# Minibinder replacements against a methyltransferase type 11 domain protein

The target was a methyltransferase type 11 domain-containing protein from Bacteroidota.

Target sequence: MTTGELPPELRKIPFRTVISMEVIEHLYSPRTFAAFVRSILEANGGGRFILTTPYHGYLKNLSIALAGKADRHYSALWEGGHIKFWSRRTLAILLREAGFRNMAFTGAGRIPYLWRHMVFSAETPAAAEVRACDPAAEP

Starting binder: PSRLERLMERAVEIRRRHVREFGDLPEDAQILVLIAEDGESFYFILIRGEIRYIYDDDGTLLRRIQ

The predicted pose of the binder on its target:
Amino acid sequence: MTTGELPPELRKIPFRTVISMEVIEHLYSPRTFAAFVRSILEANGGGRFILTTPYHGYLKNLSIALAGKADRHYSALWEGGHIKFWSRRTLAILLREAGFRNMAFTGAGRIPYLWRHMVFSAETPAAAEVRACDPAAEP
Amino acid sequence: PSRLERLMERAVEIRRRHVREFGDLPEDAQILVLIAEDGESFYFILIRGEIRYIYDDDGTLLRRIQ
């Protein structure tokens, strides 16, 4: 079995949603990961990818710096720590480059722009095309 | 508890079982939740290097694939 293929017993199941929780901040090759998820969904005619990861943005980064908390937050000494610090913009670019469309963003925890985590939702091109051709299938 | 919270708790339990049986996970290990079209059937794929471990919604290992 190669990267991007489901095991035979799972190929019979029409998976429409893939969820990744707190993974992408640990990946050296996030583009390969996004392509793998897209391939799972495309094998079944398309679907939706939902992911979560810690939120980073201008105000949050500034607040961390002003509080003197960079070493605690960026975890350089922790070998299992985060190696990617995703913003709303960089996640959107990653997903769009992988071919996902119809993105939605939700921040979680604390207050806006200082969120602890973010949730992204996006669709494969095939799922977007199906909804455009069949409005009755829209959720 | 929300459905997402229940899925997260189950993923944590599966990771813990996996580590107990197969040892510590590398930094880039991945756990994905696959949800079927009916919205009720789901599976977990744990990716550890080139090996994929498939768990059902009860946390039972169904298959190990290289």

All structures and outcomes here were computed, and none was measured in an experiment.

## The binder's first strand and the loop before it

Trial 1 was L32F/A36T, both in the binder's first strand. Leu32 had rested against the target's Ser20, Phe33 and Phe36, while Ala36 only grazed target residues 13–16. The predicted effect on binding was a wash, so the starting design remained the incumbent. In a shifted pose, Phe32 kept the same partners and Thr36 met the target's Ile13 and Phe15. The binder's Tyr43 lost those two residues, suggesting that contact was merely redistributed.

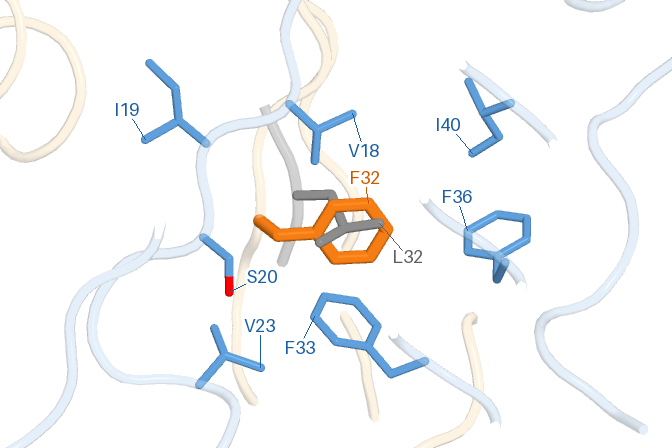
L32F near the target's Ser20, Phe33 and Phe36, with the old side chain gray, the new one orange and target residues blue. Here and below, any dashes link polar atoms that lie close in one sampled model; the discussion ignores those that don't recur across predictions.

Trial 2, L32A/I35N/E37F, changed Leu32 and two backbone partners of the target. Ile35 had hydrogen-bonded to the target's Arg16 and Thr17, and Glu37 to its Pro14, with an added salt bridge to Arg16. Think of this as a large predicted downgrade. No reliable bound structure emerged, perhaps because hydrophobic bulk and a charge pair disappeared together.

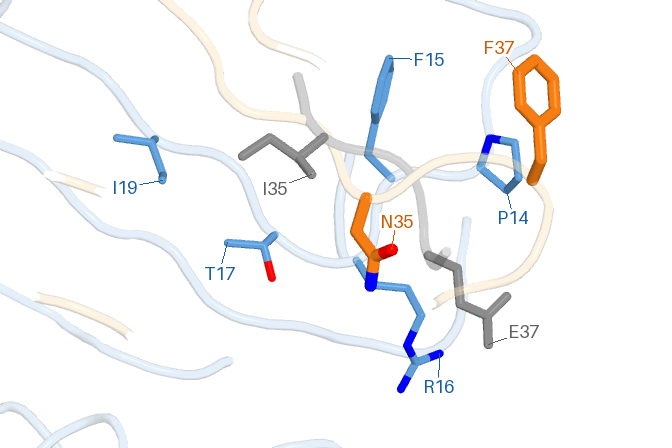
I35N and E37F with the target's Pro14, Arg16, Thr17 and Ile19.

Trial 3 was A36M/I45V. Ala36 had sat beside the target's 13–16 loop, and second-strand Ile45 had brushed its Leu6 and Leu10. The takeaway was that predicted binding deteriorated. The binder could not be placed confidently, and methionine may have been too long for that spot.

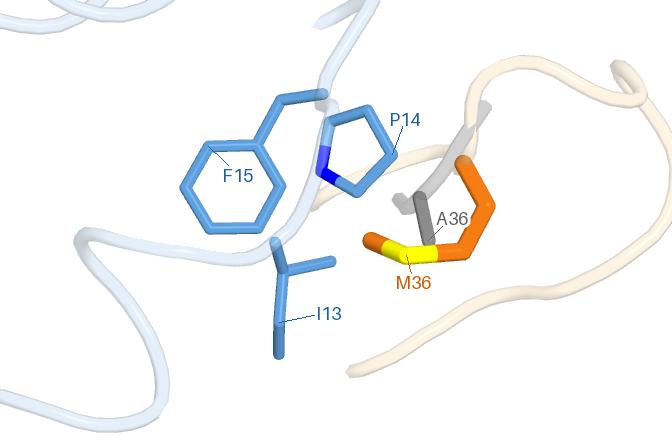
A36M beside the target's Ile13, Pro14 and Phe15.

Trial 4 was Q30Y/I31H/E37F. Loop residue Gln30 had touched the target's Val23 and Phe33, Ile31 had made only glancing contact, and Glu37 had paired with the target's Arg16. Under these replacements, the modelled interface became weaker. His31 reached the target's Val23 and His26, and Phe37 its residues 13–15, but Tyr30 found no stable partner. The binder moved and lost the backbone hydrogen bond from Val33 to the target's Ile19, which probably outweighed the new packing.

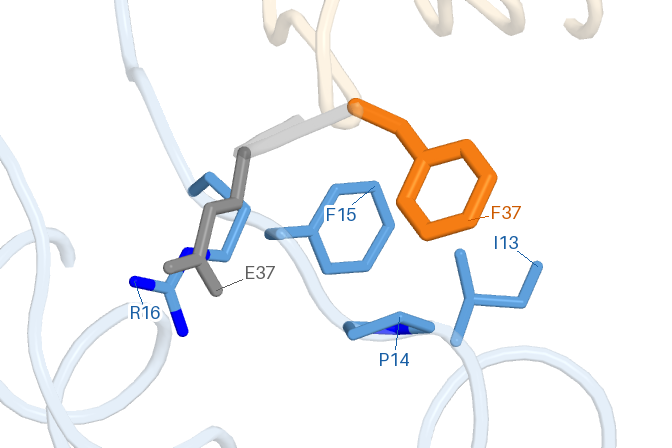
E37F near the target's Ile13, Pro14, Phe15 and Arg16, with the old binder laid onto the new pose.

Trial 5, E27K/Q30E/L34V/A36S, changed Gln30 and Ala36 along with Glu27, which had touched the target's Gly80, and Leu34, which had nestled among its Phe15, Val18 and Ile40. The probable result was a severe impairment, with no dependable docking. Valine may have underfilled Leu34's hydrophobic pocket, although the loop's charges changed too.

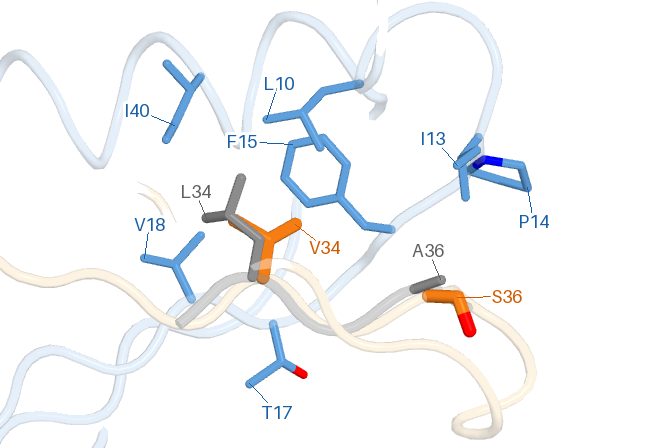
L34V and A36S with the target's Ile13, Phe15, Val18 and Ile40.

## The first strand and the sheet beside it

Trial 6 was I31L/F44L/I65V. Ile31 had skimmed the target's Ile19, Ser20 and Val23, second-strand Phe44 had no lasting target contact, and fourth-strand Ile65 had touched the target's Pro7. This was a predicted upgrade and became the incumbent. Leu31 packed against the target's Met21 and hydrogen-bonded to its backbone, while the binder's helical Met8 gained the target's Ile19. Extended strand pairing may have helped, as may indirect effects of Leu44 and Val65, neither of which held a target contact.

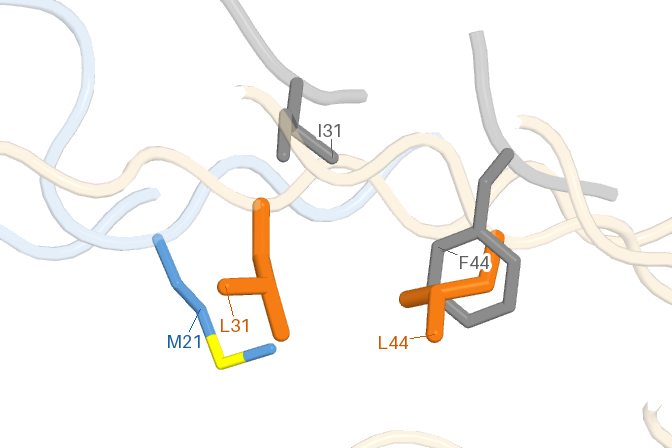
I31L and F44L, shown with the target's Met21.

Trial 7 was Q30E/L34M/I35H/A36R. On the target, Gln30 had touched Val23, Leu34 had met Phe15 and Val18, Ile35 had lain over Thr17 and Ile19, and Ala36 had grazed the 13–16 loop. Predicted binding deteriorated sharply, leaving no trustworthy pose. Histidine and arginine plausibly brought too much bulk and polarity to a largely hydrophobic strand.

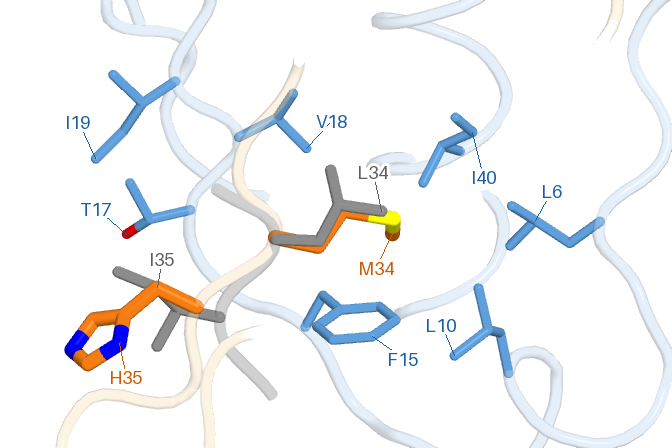
L34M and I35H with the target's Phe15, Thr17, Val18 and Ile19.

Trial 8 was E27A/D28E/Y43F. Loop residues Glu27 and Asp28 had touched the target's Trp78 and Gly80 respectively, and second-strand Tyr43 had covered its Leu10, Ile13 and Phe15. The modelled interface became neither stronger nor weaker, and the incumbent stayed. Phe43 kept Leu10 and Ile13, suggesting the hydroxyl mattered little here. The binder's Leu31 let go of the target's Met21, possibly offset by new packing from Gln30 and Leu32.

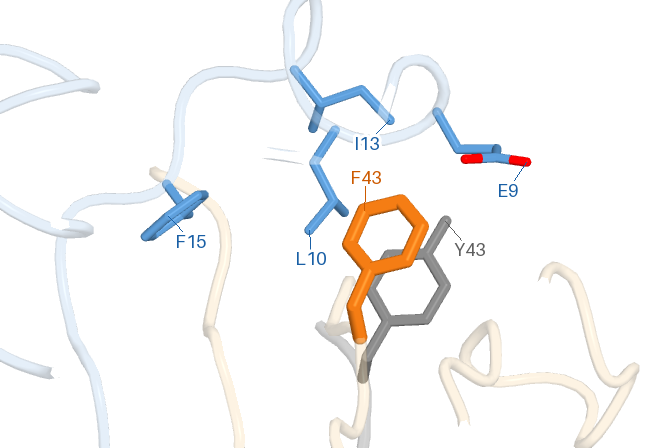
Y43F with the target's Glu9, Leu10, Ile13 and Phe15.

Trial 9 was L32F/L34Y/E50L. Leu32 had contacted the target's Ser20 and Phe33, Leu34 its Phe15 and Val18, and loop residue Glu50 nothing consistently. The probable effect was a major impairment, and no credible complex formed. Since Phe32 had been tolerated in trial 1, a buried Tyr34 hydroxyl or crowding between the two rings seemed plausible causes.

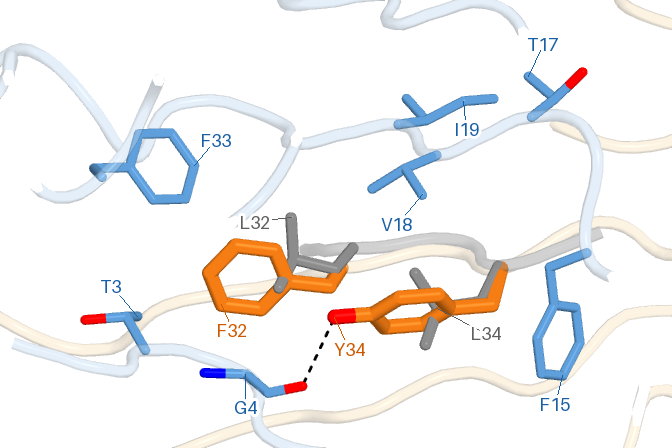
L34Y and L32F with the target's Phe15, Val18, Ile19 and Phe33.

Trial 10, L31I/Y43L, replaced the leucine paired with the target's Met21 and the tyrosine over its Leu10, Ile13 and Phe15. Think of it as a predicted upgrade, and the new incumbent. The restored Ile31 gave up the Met21 hydrogen bond, so that bond was evidently dispensable. Leu43 kept the target's Leu10 and Phe15, while the binder's Leu32 traded the target's Ser20 for Val18 and Phe36. Better hydrophobic seating of the first strand may explain the gain.

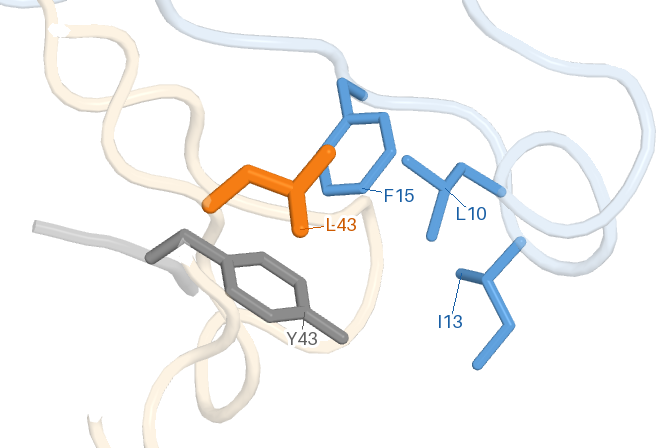
Y43L with the target's Leu10, Ile13 and Phe15.

Trial 11 was I35V/A36V/V65I. Ile35 had packed on the target's Ile19 and Ala36 on its Phe15, while Val65 had no regular partner. Predicted binding deteriorated greatly. Val35 kept the backbone bonds but packed on the target's Thr17 instead, Val36 added its Pro14, and Ile65 hardly reached its Pro7. The binder's Gln30 and Leu32 lost some packing, but the contacts did not account for so large a drop.

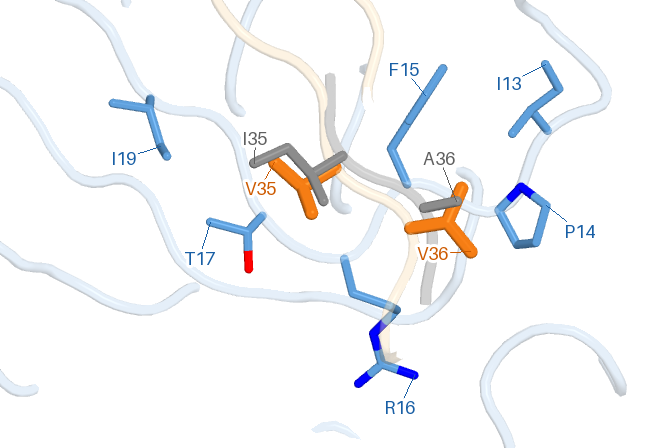
I35V and A36V with the target's Pro14, Phe15, Thr17 and Ile19.

Trial 12 was I31F/L32V/L34V/L43I. Ile31 had touched the target only lightly. Among target residues, Leu32 had met Val18, Phe33, Phe36 and Val37, Leu34 had met Phe15, Val18 and Ile40, and Leu43 had met Leu10 and Phe15. The modelled interface became far weaker, with no convincing placement. Shortening both first-strand leucines probably left the hydrophobic surface underpacked.

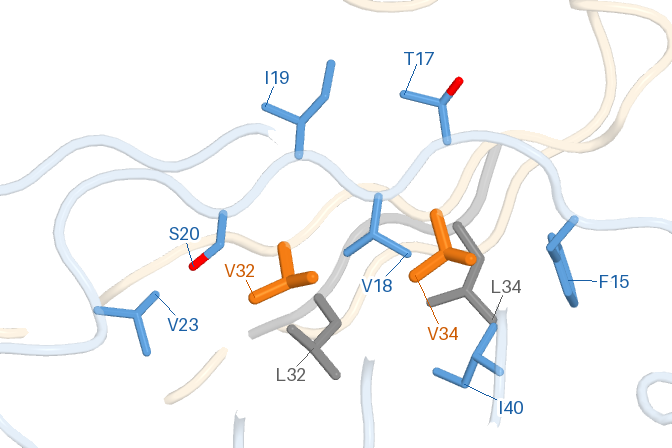
L32V and L34V with the target's Phe15, Val18, Ser20 and Ile40.

## The central strand pairing and its flanks

Trial 13 was A29I/V33F/R63K. Ala29 had brushed the target's Val23, Val33 had hydrogen-bonded to its Ile19, and fourth-strand Arg63 had touched its Pro7 and formed a salt bridge with Glu9. The result was a probable impairment. Lys63 kept the bridge, Ile29 made no steady contact, and Phe33 kept its bond while packing on Ile19. The pose shifted and the binder's Met8 lost Ile19, perhaps displaced by the new ring.

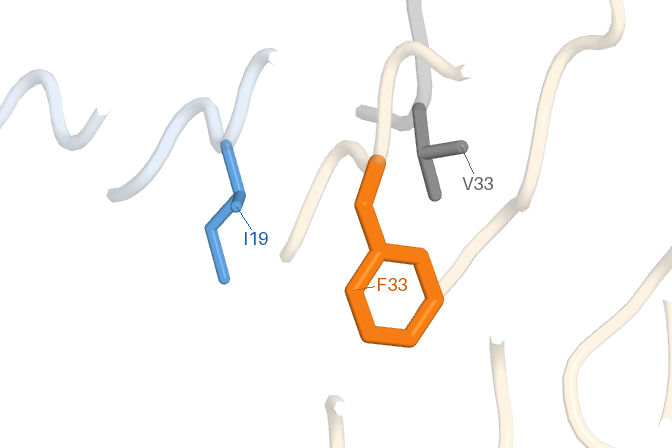
V33F beside the target's Ile19.

Trial 14 was L34I/I35V/D38H. Leu34 had filled the target's Phe15/Val18/Ile40 pocket, Ile35 had bonded to its Arg16 and Thr17, and loop residue Asp38 had stayed clear. This was a steep predicted downgrade. In a shifted pose, Ile34 retained only Phe15, Val35 lost the Arg16 bond, and His38 gained no partner. Isoleucine branches closer to the backbone than leucine and may have fitted the pocket poorly.

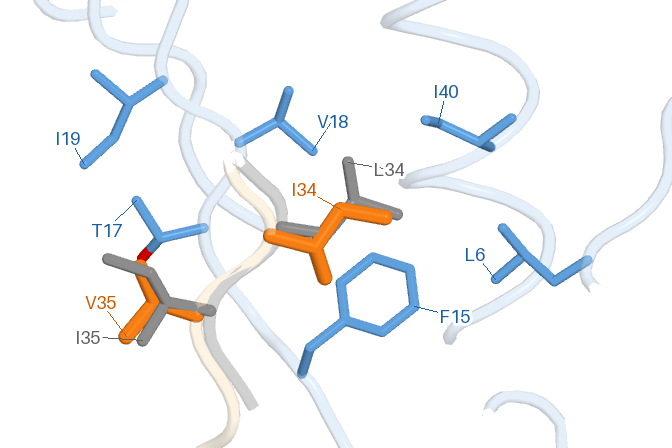
L34I and I35V with the target's Phe15, Thr17, Val18 and Ile40.

Trial 15 was M8N/E37G/R63L. Met8 had covered the target's Ile19 and Met21, Glu37 had engaged its Pro14 and Arg16, and Arg63 had paired with its Glu9. Predicted binding deteriorated badly, and no pose was reliable. Losing a hydrophobic cover and a salt bridge while loosening a loop with glycine was probably too much at once.

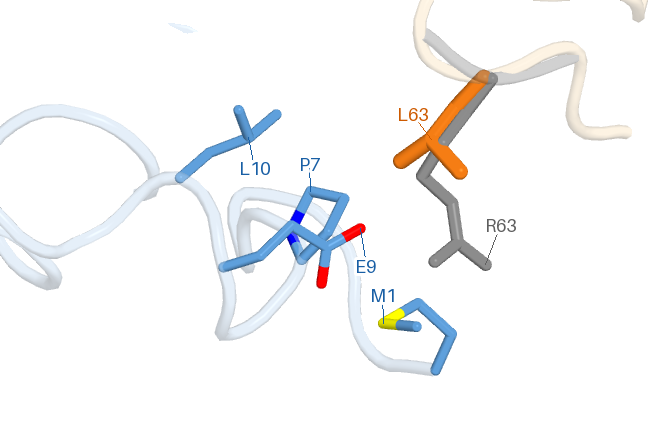
R63L near the target's Pro7 and Glu9, with the variant laid onto the earlier design's pose.

Trial 16, L34F/F42M/R63L, changed pocket residue Leu34, the salt-bridging Arg63 and second-strand Phe42, which had grazed the target's Phe15. The modelled interface became much weaker, and the binder's position was unresolved. R63L was shared with trial 15, making the lost charge pair a suspect, though no replacement was isolated.

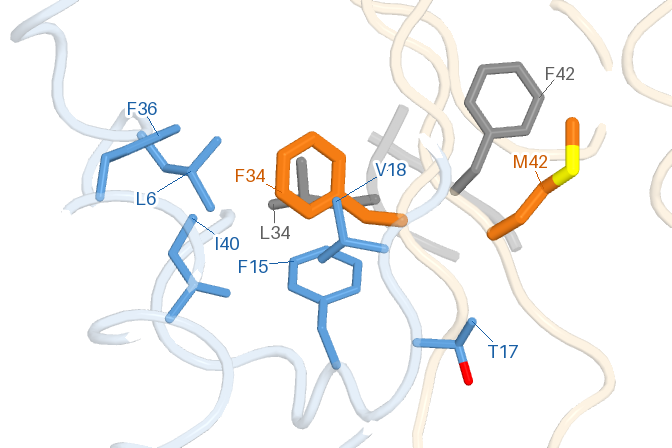
L34F and F42M with the target's Leu6, Phe15, Val18 and Ile40.

Trial 17 was I35V/A36V alone, replacing residues that had packed on the target's Ile19 and Phe15 respectively. It was a probable impairment, and a large one, so trial 11's drop had not required V65I. Val35 added the target's Thr17 and Val36 its Ile13, but the binder's Leu32 lost the target's Val37 and Leu34 lost its Ile40. The valines may have tilted the strand away from the target's helix.

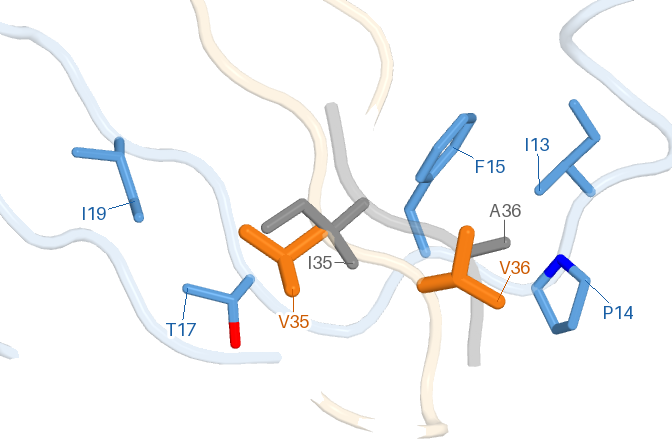
I35V and A36V with the target's Ile13, Phe15, Thr17 and Ile19.

Trial 18, A29V/I35V/A36V/L43Y, combined that pair with changes to Ala29, lightly touching the target's Val23, and Leu43, resting on its Leu10 and Phe15. Think of this as a predicted upgrade, and it took over as incumbent. Val36 and the restored Tyr43 both reached the target's Ile13 and Phe15, Val35 packed on its Thr17, and Val29 had no steady contact. Compared with trial 17, A29V, L43Y or both reversed the outcome, possibly because tyrosine complemented Val36 on the same patch.

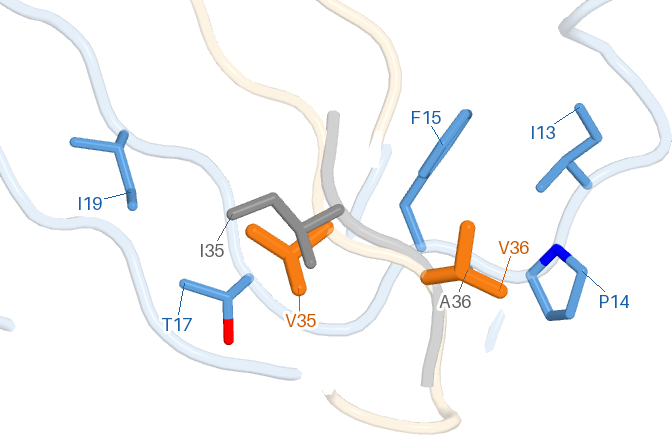
I35V and A36V with the target's Ile13, Pro14, Phe15 and Thr17.

Trial 19 was Q30P/L34F/E37D. Gln30 had touched the target's Glu22, Val23 and His26, Leu34 its Phe15 and Val18, and Glu37 had bonded to its Pro14 and formed a salt bridge with Arg16. The takeaway was that predicted binding improved, and all three replacements were kept. Phe34 added the target's Leu6 and Ile40, probably filling the pocket better, while Pro30 retained Glu22 and Val23 and may have stiffened the binder's loop. Asp37 kept the backbone bond without the salt bridge, and the binder's Asp28 came near the target's like-charged Glu22. Phe34 had also appeared in trial 16, so its surroundings evidently mattered.

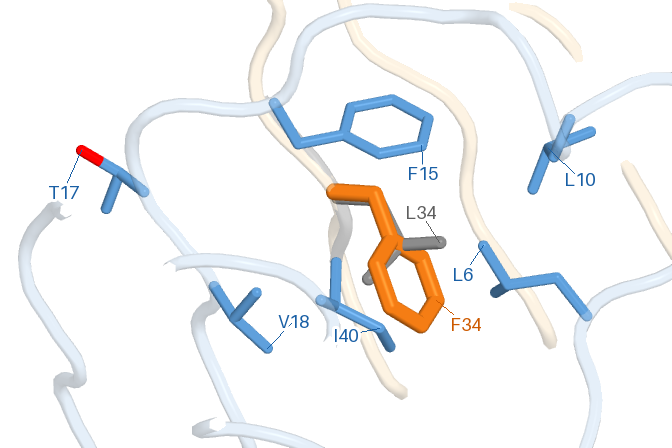
L34F with the target's Leu6, Phe15, Val18 and Ile40.

## The whole interface

Trial 19's design was the overall best, with a confidently modelled interface and predicted binding far better than the start's. It carried A29V/Q30P/L34F/I35V/A36V/E37D/F44L/I65V.

Final binder: PSRLERLMERAVEIRRRHVREFGDLPEDVPILVFVVDDGESFYLILIRGEIRYIYDDDGTLLRRVQ

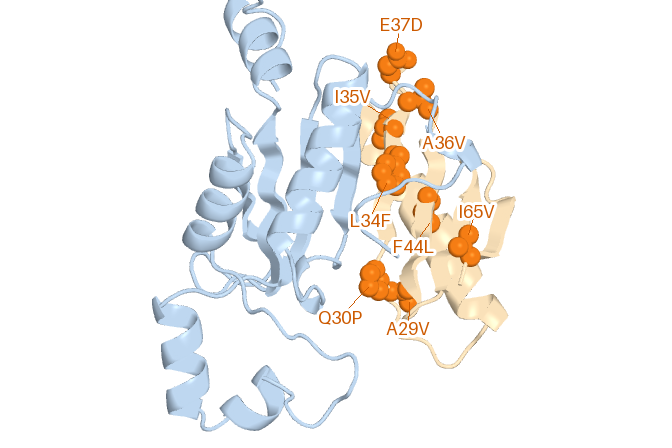
The final complex, with the target pale blue, the binder pale orange and side chains that differ from the start as orange spheres.

The predictions favored a binder strand spanning positions 31–37 whose backbone paired with the target from Met21 to Pro14. Its side chains were mostly hydrophobic: leucine at 32 against the target's Phe33, and leucine or, in the final context, phenylalanine at 34 in the Phe15/Val18/Ile40 pocket. Compact aliphatic residues suited 33, 35 and 36, though the Val35/Val36 pair helped only in a design that also carried Val29 and Tyr43.

Around that strand, the favored binder had Met8 over the target's Ile19 and Met21, a sizeable hydrophobic residue at 43 on its Leu10 and Phe15, and Arg63 opposite its Glu9. An acidic residue at 37 was always retained, but its salt bridge was optional.

The predictions disfavored sets that shrank binder positions 32 or 34, put polar groups at 34 or 35, lengthened 36 or removed the charge at 63. These changes always came with others, so they are best treated as risks, and any replacement should be judged together with its neighbors.